The target was a CMP/dCMP-type deaminase domain-containing protein from Frigoribacterium.

Target sequence: MTDRDDTFTALSVQRALENVEAGGKPFACLLVRDGEVVVEAVNHVAQTGDPTAHAEIRAIRAAAEQGITDLRGVVAYVTAYPCPMCLGALYYAQPDRVVYAVSREEEGEHYEDGNRLMSLATFYDEYAKGIDDRALPAEHGTADDATAPFVAWTARHAS

Starting minibinder sequence: QSIADLRAQIAPARAQNRELAARLRARARAGAGDDAESRALTRQLLRVLKQLVKLHYQLFQLEEAQRRARRRRSGSGGSRRQ

Computed backbone of the complex, before any changes:
């Protein structure tokens, strides 16, 4: 029995509520190593108009700016279970684990995200669709030697 | 301050948190979620959350100190005569 997770889960909720009082969306992310908060961030979408300024994204970027690029030993504490964008970012950042305070279902009972192409209720379902079935159209364009950048990268880093 | 003392302080703070949250939810359902009383309830809820964070952190620190003390006693006893 340790209260470490309870401590930082509660802190993520406190930071999220502080952000609401300041006019922001109700989301925070804490990166914690060895019981110490090394980075914290809140959602800045409402403040900046940047639709990607989610707490998790801002926390990962802030860690990189501080030279913290190896997240082994780090636990990410988030107010709500990550959206697909933030979950993908966390997979790239590679913390040891993610601890969330509010499930998607609990969040949905109290919060509407207002996104046109993907909603809180459906955004993981949207990612499971085939390319042709998604609400955001995607088309395969053509270009001569389109793979050349990948060939060049691989040749430069093969040995 | 003991682990039992800290847990005894956490329990009533959790109860207060639940009560304040319930009052705020009831006001939101009644269409009063953005008035002055609801903002005051939100500030009270934030104060209770800050108290809970402080108490949980103190509990975590005390448990870590006790774990370190147990490891030192076990390690010292184990390495003394082997």
């Amino acid at each position: 029995m340790t209260d470490r997770d309870d401590t930082f889960t509660a802190l993520s909720v406190q930071r999220a509520l502080e952000n609401v009082e300041a006019g922001g969306k109700p989301f925070a992310c804490l990166l914690v190593r060895d019981g110490e908060v090394v980075v914290e961030a809140v959602n800045h979408v409402a403040q900046t108009g940047d639709p990607t300024a989610h707490a998790e994204i801002r926390a990962i970027r802030a860690a990189a700016e501080q030279g913290i690029t190896d997240l082994r030993g780090v636990v990410a504490y988030v107010t709500a279970y990550p959206c697909p964008m933030c979950l993908g970012a966390l997979y790239y950042a590679q913390p040891d684990r993610v601890v969330y305070a509010v499930s998607r279902e609990e969040e949905g009972e109290h919060y509407e995200d207002g996104n046109r192409l993907m909603s809180l209720a459906t955004f993981y379902d949207e990612y499971a669709k085939g390319i042709d079935d998604r609400a955001l159209p995607a088309e395969h364009g053509t270009a001569d030697d389109a793979t050349a950048p990948f060939v060049a990268w691989t040749a430069r880093h093969a040995s | 301050q003991s682990i039992a003392d800290l847990r005894a302080q956490i329990a009533p703070a959790r109860a207060q948190n639940r009560e304040l949250a319930a009052r705020l939810r009831a006001r939101a359902r009644a269409g009063a979620g953005d008035d002055a009383e609801s903002r005051a309830l939100t500030r009270q809820l934030l104060r209770v959350l800050k108290q809970l964070v402080k108490l949980h952190y103190q509990l975590f620190q005390l448990e870590e100190a006790q774990r370190r003390a147990r490891r030192r006693r076990s390690g010292s006893g184990g390495s003394r005569r082997q």

All structures and binding outcomes described here were computed, not measured.

The first variant carried T42F, in the binder's second helix, where the threonine had rested against the target's L17 and E21. It was predicted to underperform the starting design and was set aside. No reliable bound structure emerged, but a phenylalanine ring may have been too bulky for the space the threonine occupied.

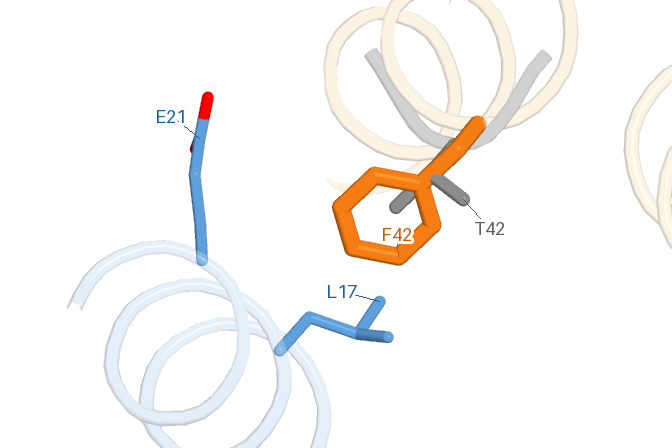
T42F beside the target's L17 and E21, with the old side chain in gray, the new one in orange and target residues in blue. Here and below, any dashes link polar atoms that lie close in one sampled model; some don't hold up in repeat predictions, and the text doesn't count them.

The next variant combined L46H and L49Y. In the second helix, L46 had touched the target's L17 and E18, and L49 its V13. The mutations compromised predicted affinity and were dropped. The binder could not be placed with confidence; exchanging two leucines for more polar rings plausibly disturbed a hydrophobic patch, though neither change was tested alone.

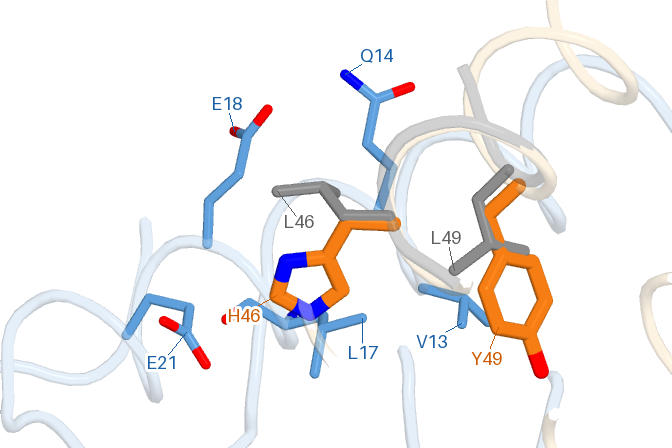
L46H and L49Y, overlaid on the earlier pose, with the target's V13, Q14, L17, E18 and E21.

V48G removed a second-helix side chain that had made no steady contact with the target. It made the binder stick more tightly in the model, and this became the best design so far. The glycine made no steady contact either, so the contacts did not explain the gain.

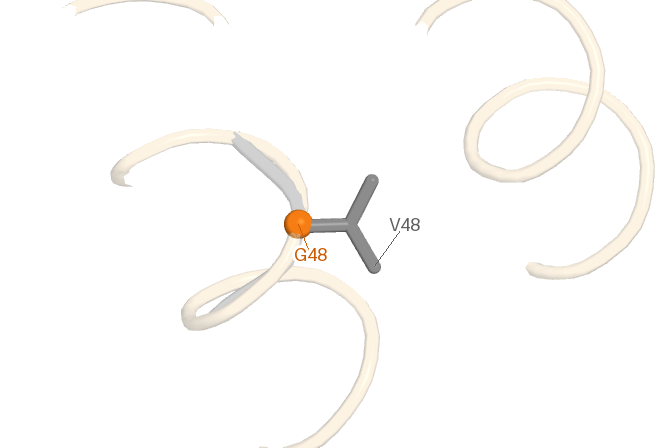
V48G, with no target residue near enough to be drawn.

With V48G in place, T42V and Y57F each removed a hydroxyl group. T42 had lain against the target's L17 and E21, and Y57, farther along the second helix, against its T7. The model returned essentially unaltered binding, and neither mutation was kept. Both new residues retained the same partners, suggesting that shape mattered more than the hydroxyls.

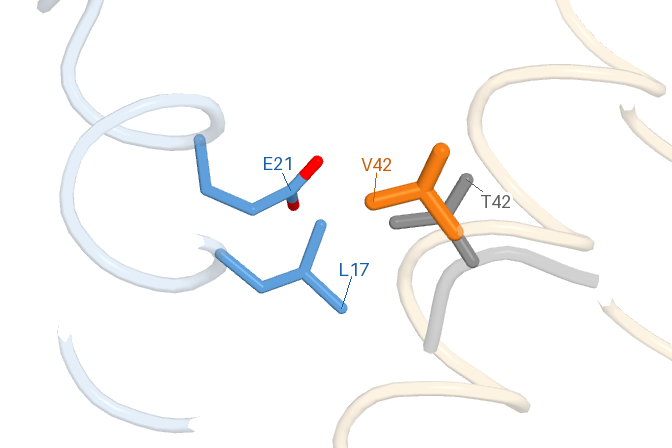
T42V with the target's L17 and E21.

Y57A, L59K and E63G came together in the second helix. Y57 had touched the target's T7, while L59 and E63 had touched its D3, the glutamate bringing like charges close. Bearing these mutations, the binder was expected to bind about as strongly as before, and they were not adopted. A57 had a backbone hydrogen bond with the target's T7, and G63 made no steady contact. K59 formed a salt bridge with the target's D3, while the binder's R7 lost its own, so gains and losses may have cancelled.

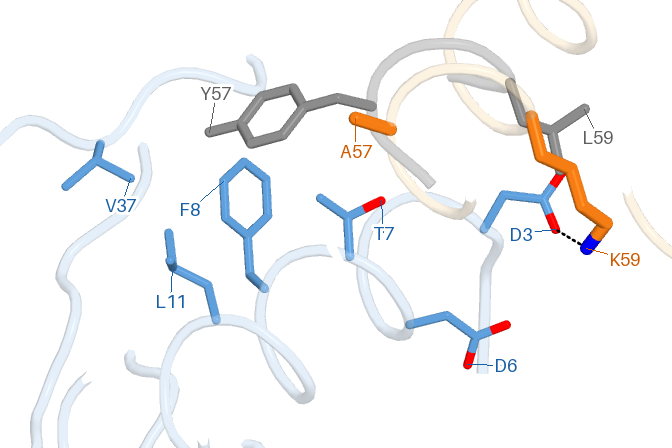
Y57A and L59K with the target's D3, D6, T7, F8, L11 and V37.

L46M and Y57D replaced the leucine beside the target's L17 and E18 and the tyrosine beside its T7. Computed binding decreased sharply, and the pair was discarded. There was no trustworthy pose to inspect. Methionine may have fitted less well than leucine, or the aspartate may have been repelled by the target's acidic D3 and D6.

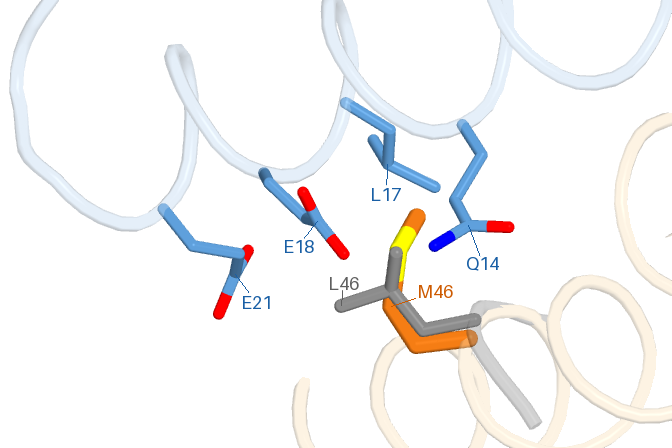
L46M, overlaid on the earlier pose, with the target's Q14, L17, E18 and E21.

In the first helix, R7L replaced an arginine that had formed a salt bridge with the target's D3. The variant underperformed the best design so far in the prediction and was not kept. The leucine had no steady contact with the target. Losing a positive charge near that aspartate was one possible cause.

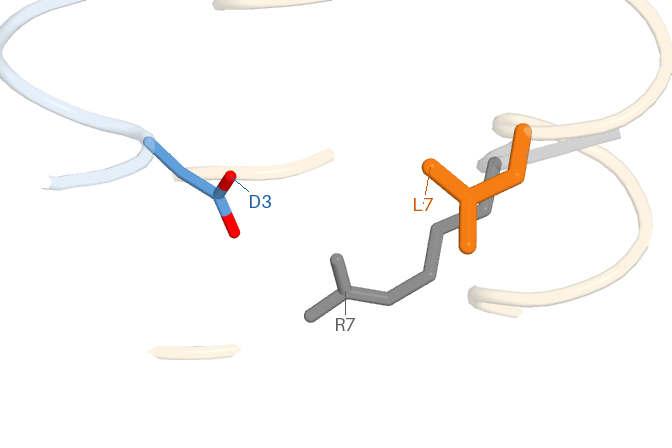
R7L with the target's D3.

R7N exchanged the same partner of the target's D3 for a small polar residue. This mutation compromised predicted affinity, so the arginine stayed. Asparagine also found no lasting contact, suggesting that polarity alone could not substitute for arginine's charge, length or support of the helix.

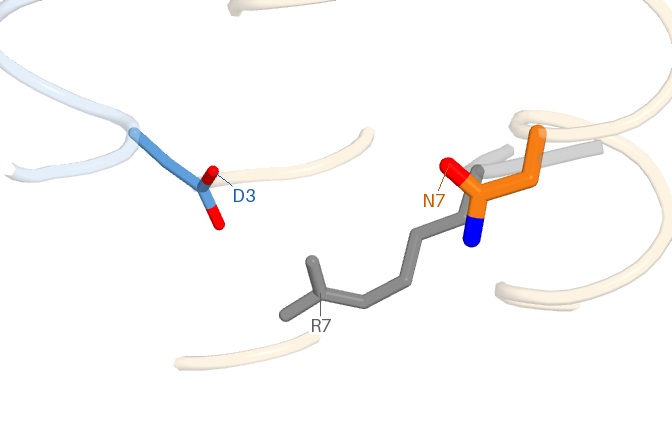
R7N with the target's D3.

R25M and L46F altered both helices. R25, in the first, had leaned on the target's H110, and L46 on its L17 and E18. Together they made the modelled binder stick far less tightly, and both were dropped. The complex was too uncertain to interpret. A ring at position 46 might have crowded the interface, but the loss of R25 could also have contributed.

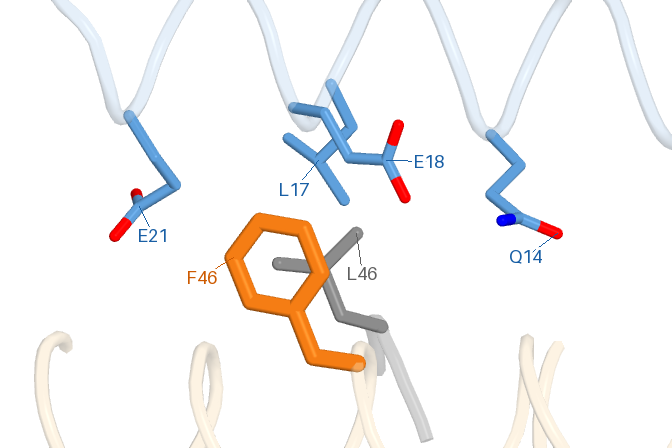
L46F, overlaid on the earlier pose, with the target's Q14, L17, E18 and E21.

L46M, K50V and V53A changed successive turns of the second helix. L46 had met the target's L17 and E18, K50 its Q14, and V53 its A10 and L11. The model indicated severely impaired binding, and the variant was discarded. No dependable pose was found. Shortening two side chains and reshaping a third probably loosened the middle of the interface.

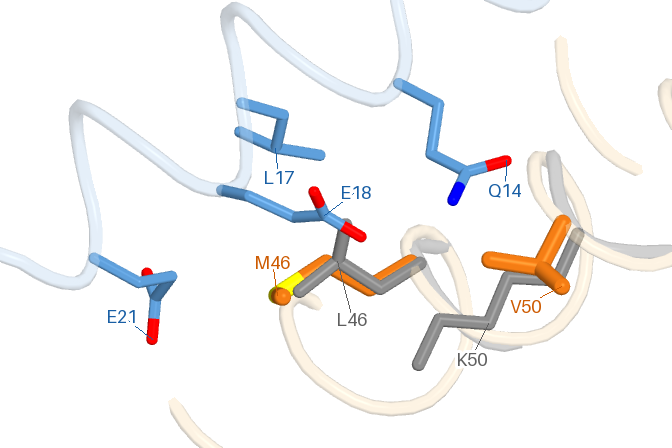
L46M and K50V, overlaid on the earlier pose, with the target's Q14, L17, E18 and E21.

Next came R7K, L45E and E63D. R7 had paired with the target's D3, E63 had sat against that same aspartate, and L45 had touched the target's L17. With these mutations the binder was predicted to bind much less strongly, and none was retained. Its position on the target was uncertain. Two changes preserved charge, so the likeliest cause was L45E, which put an acid beside a hydrophobic partner, although it was not isolated.

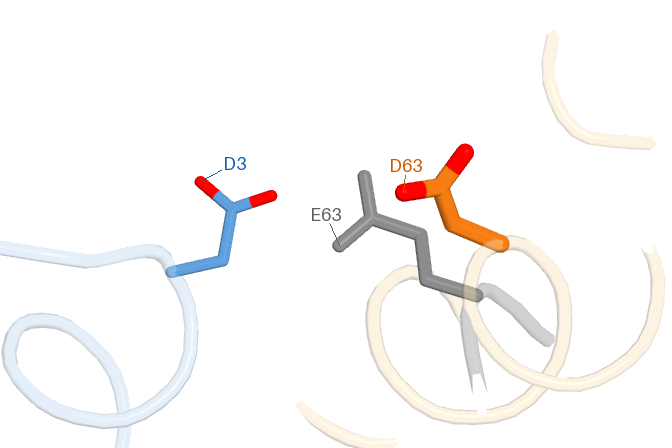
E63D with the target's D3.

Another variant joined L46H, H56Q and E63D. L46 had contacted the target's L17 and E18, and E63 its D3; H56 had lain against the target's D6 and T7, with a backbone hydrogen bond to the latter. Predicted binding fell steeply, and the set was dropped. No credible bound arrangement emerged. Disturbing both the leucine's patch and the histidine's packing may have weakened two parts of the interface at once.

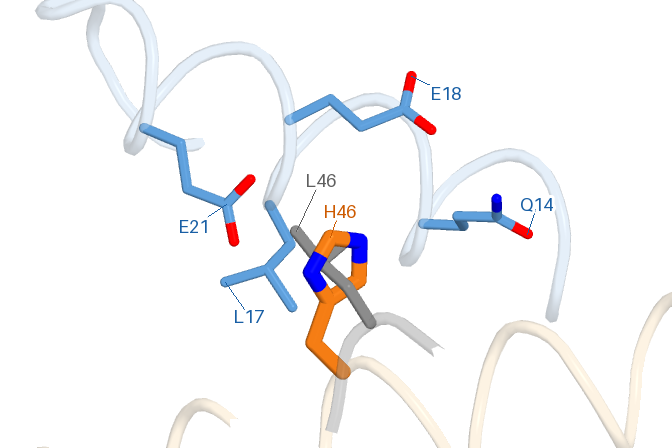
L46H with the target's Q14, L17, E18 and E21.

L59Q made a polar residue of the leucine that had rested on the target's D3. In the prediction it roughly matched the best design so far, which remained the V48G design. The glutamine only grazed that aspartate, and the binder's F60 gained a contact with it. The binder's R7 lost its salt bridge at no evident cost, so that bridge alone probably did not explain the results for R7L and R7N.

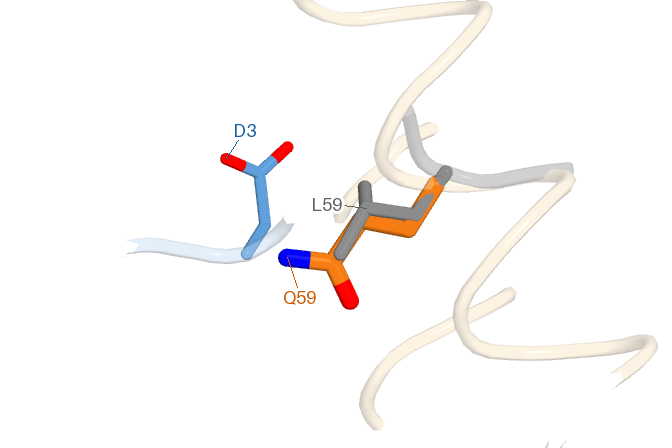
L59Q with the target's D3.

R7P, T42K and K50M followed. R7 had bridged to the target's D3, T42 had touched its L17 and E21, and K50 its Q14. The mutations greatly compromised computed affinity and were discarded. The model settled on no convincing complex. Proline could have disrupted the first helix, though a long lysine at position 42 or the lost charge at position 50 might also have mattered.

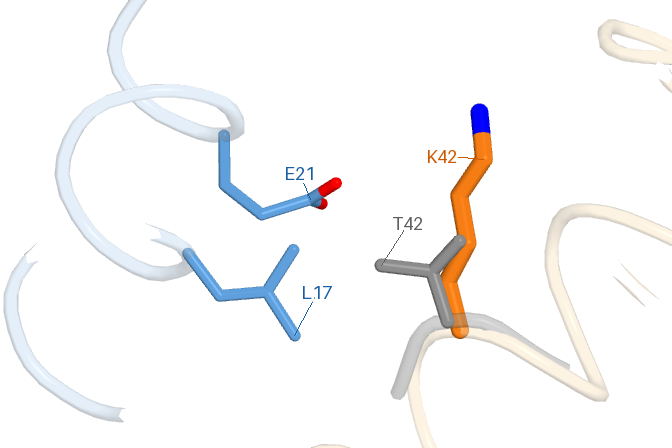
T42K, overlaid on the earlier pose, with the target's L17 and E21.

A36P, K50R and E63R all lay in the second helix. A36 had made no steady contact, K50 had touched the target's Q14, and E63 had held its negative charge against the target's D3. These mutations were predicted to make the binder stick more tightly, and all three joined V48G in the best design so far. R50 kept the lysine's contact and added a salt bridge to the target's E18. R63 formed one with the target's D3, which also gained a contact from the binder's F60 and lost its bridge to R7. P36 had no steady partner. Better charge pairing was the likely reason, but no single mutation could be credited.

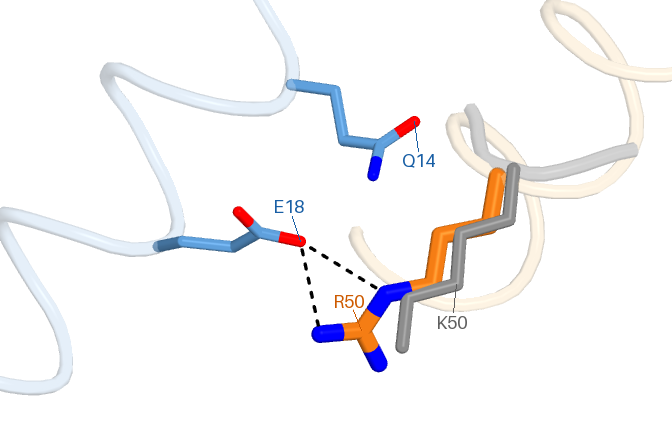
K50R with the target's Q14 and E18.

On that background, L46P and R63A replaced the leucine against the target's L17 and E18 and the arginine paired with its D3. The model gave heavily impaired binding, and neither was kept. The binder's placement was unreliable. Proline lacks the backbone hydrogen that a helix uses for bonding, so it may have distorted the binding face, while alanine could not sustain the salt bridge.

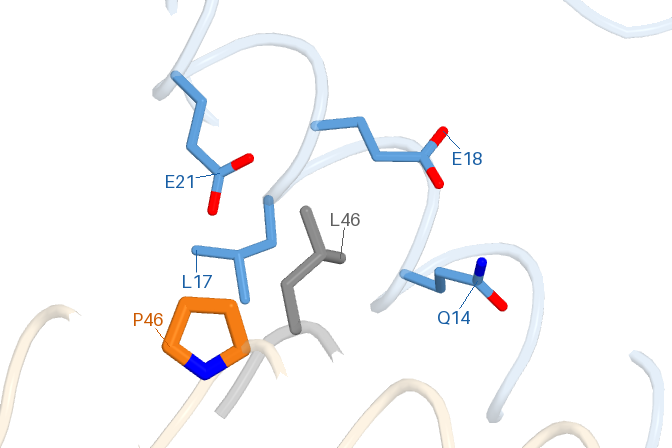
L46P with the target's Q14, L17, E18 and E21.

L49Q was then paired with F60M. L49 had contacted the target's V13, Q14 and L17, and F60 its D3, R4 and G35. Bearing both, the binder was predicted to bind far more strongly, and it became the best design so far. Q49 kept the leucine's partners and added a hydrogen bond to the backbone of the target's A10. M60 lay against the target's D3, R4, T7 and F8. Elsewhere, the binder's R25 and R50 gained packing against the target's H110 and E18, respectively, while T42 lost touch with the target's L17 and L59 with its D3. Glutamine's amide and methionine's flexible, nonpolar chain may both have improved the fit, but their contributions were not separated.

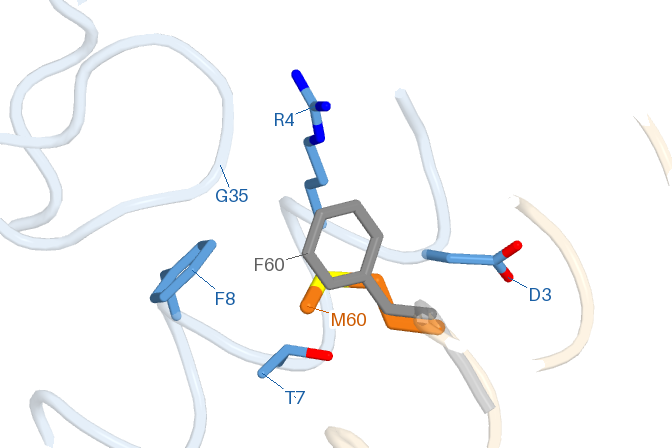
F60M with the target's D3, R4, T7, F8 and G35.

R43M and M60Q changed a second-helix arginine that had only brushed the target's E21 and the methionine lying against its D3, R4, T7 and F8. Computed binding decreased, and the pair was not kept. M43 settled against the target's E21. Q60 still touched the target's D3 and R4 and hydrogen-bonded to its T7, but no longer met its F8. The hydrogen bond may not have repaid the lost hydrophobic packing, though R43M could have shared responsibility.

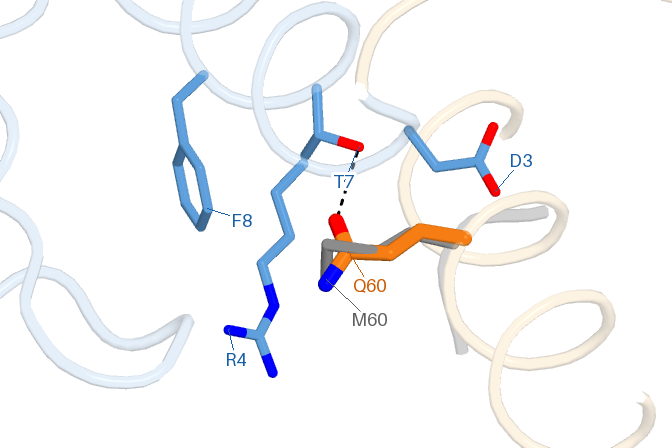
M60Q with the target's D3, R4, T7 and F8.

The best design overall carried A36P, V48G, L49Q, K50R, F60M and E63R. Its predicted binding was far better than that of the starting design, and its interface was modelled with confidence.

Final sequence: QSIADLRAQIAPARAQNRELAARLRARARAGAGDDPESRALTRQLLRGQRQLVKLHYQLMQLREAQRRARRRRSGSGGSRRQ

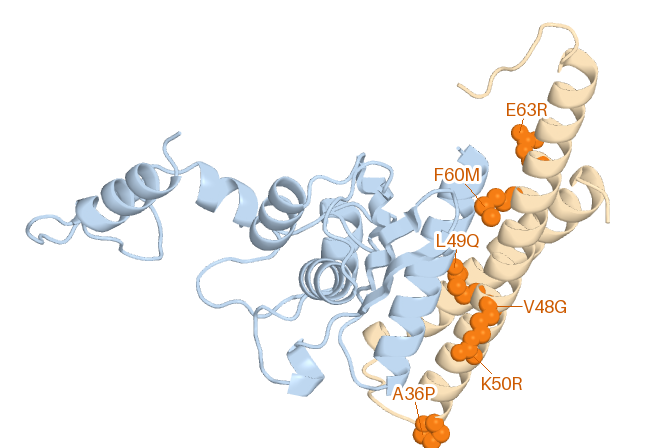
The final complex, with the target in pale blue, the binder in pale orange and side chains that differ from the start as orange spheres.

The predictions favored a binder that laid its second helix along the target's helical stretch from D3 to E21, with the first helix's R25 reaching the target's H110. Near the target's L17, E18 and E21, they favored a small branched residue, threonine or valine, at binder position 42 and leucines at 45 and 46. In the middle, the best design used Q49 to combine packing with a hydrogen bond to the target's A10, and the compact, hydrophobic V53 to cover its A10, L11 and Q14. Around the target's T7 and F8 sat the binder's H56, Y57 and a flexible, nonpolar M60. Binder positions 57 and 59 tolerated some variation, and glycine was favored over valine at 48 for reasons the contacts did not reveal.

The predictions also favored complementary charges: the binder's R50 faced the target's E18, R63 and R67 faced its D3, and E64 faced its R4. Changes to avoid included phenylalanine at binder position 42 and leucine or asparagine at 7. Every variant that replaced the binder's L46 also lost predicted affinity, as did those with an acid at 45 or 57, proline at 7 or glutamine at 60, although each of these changes came with other mutations.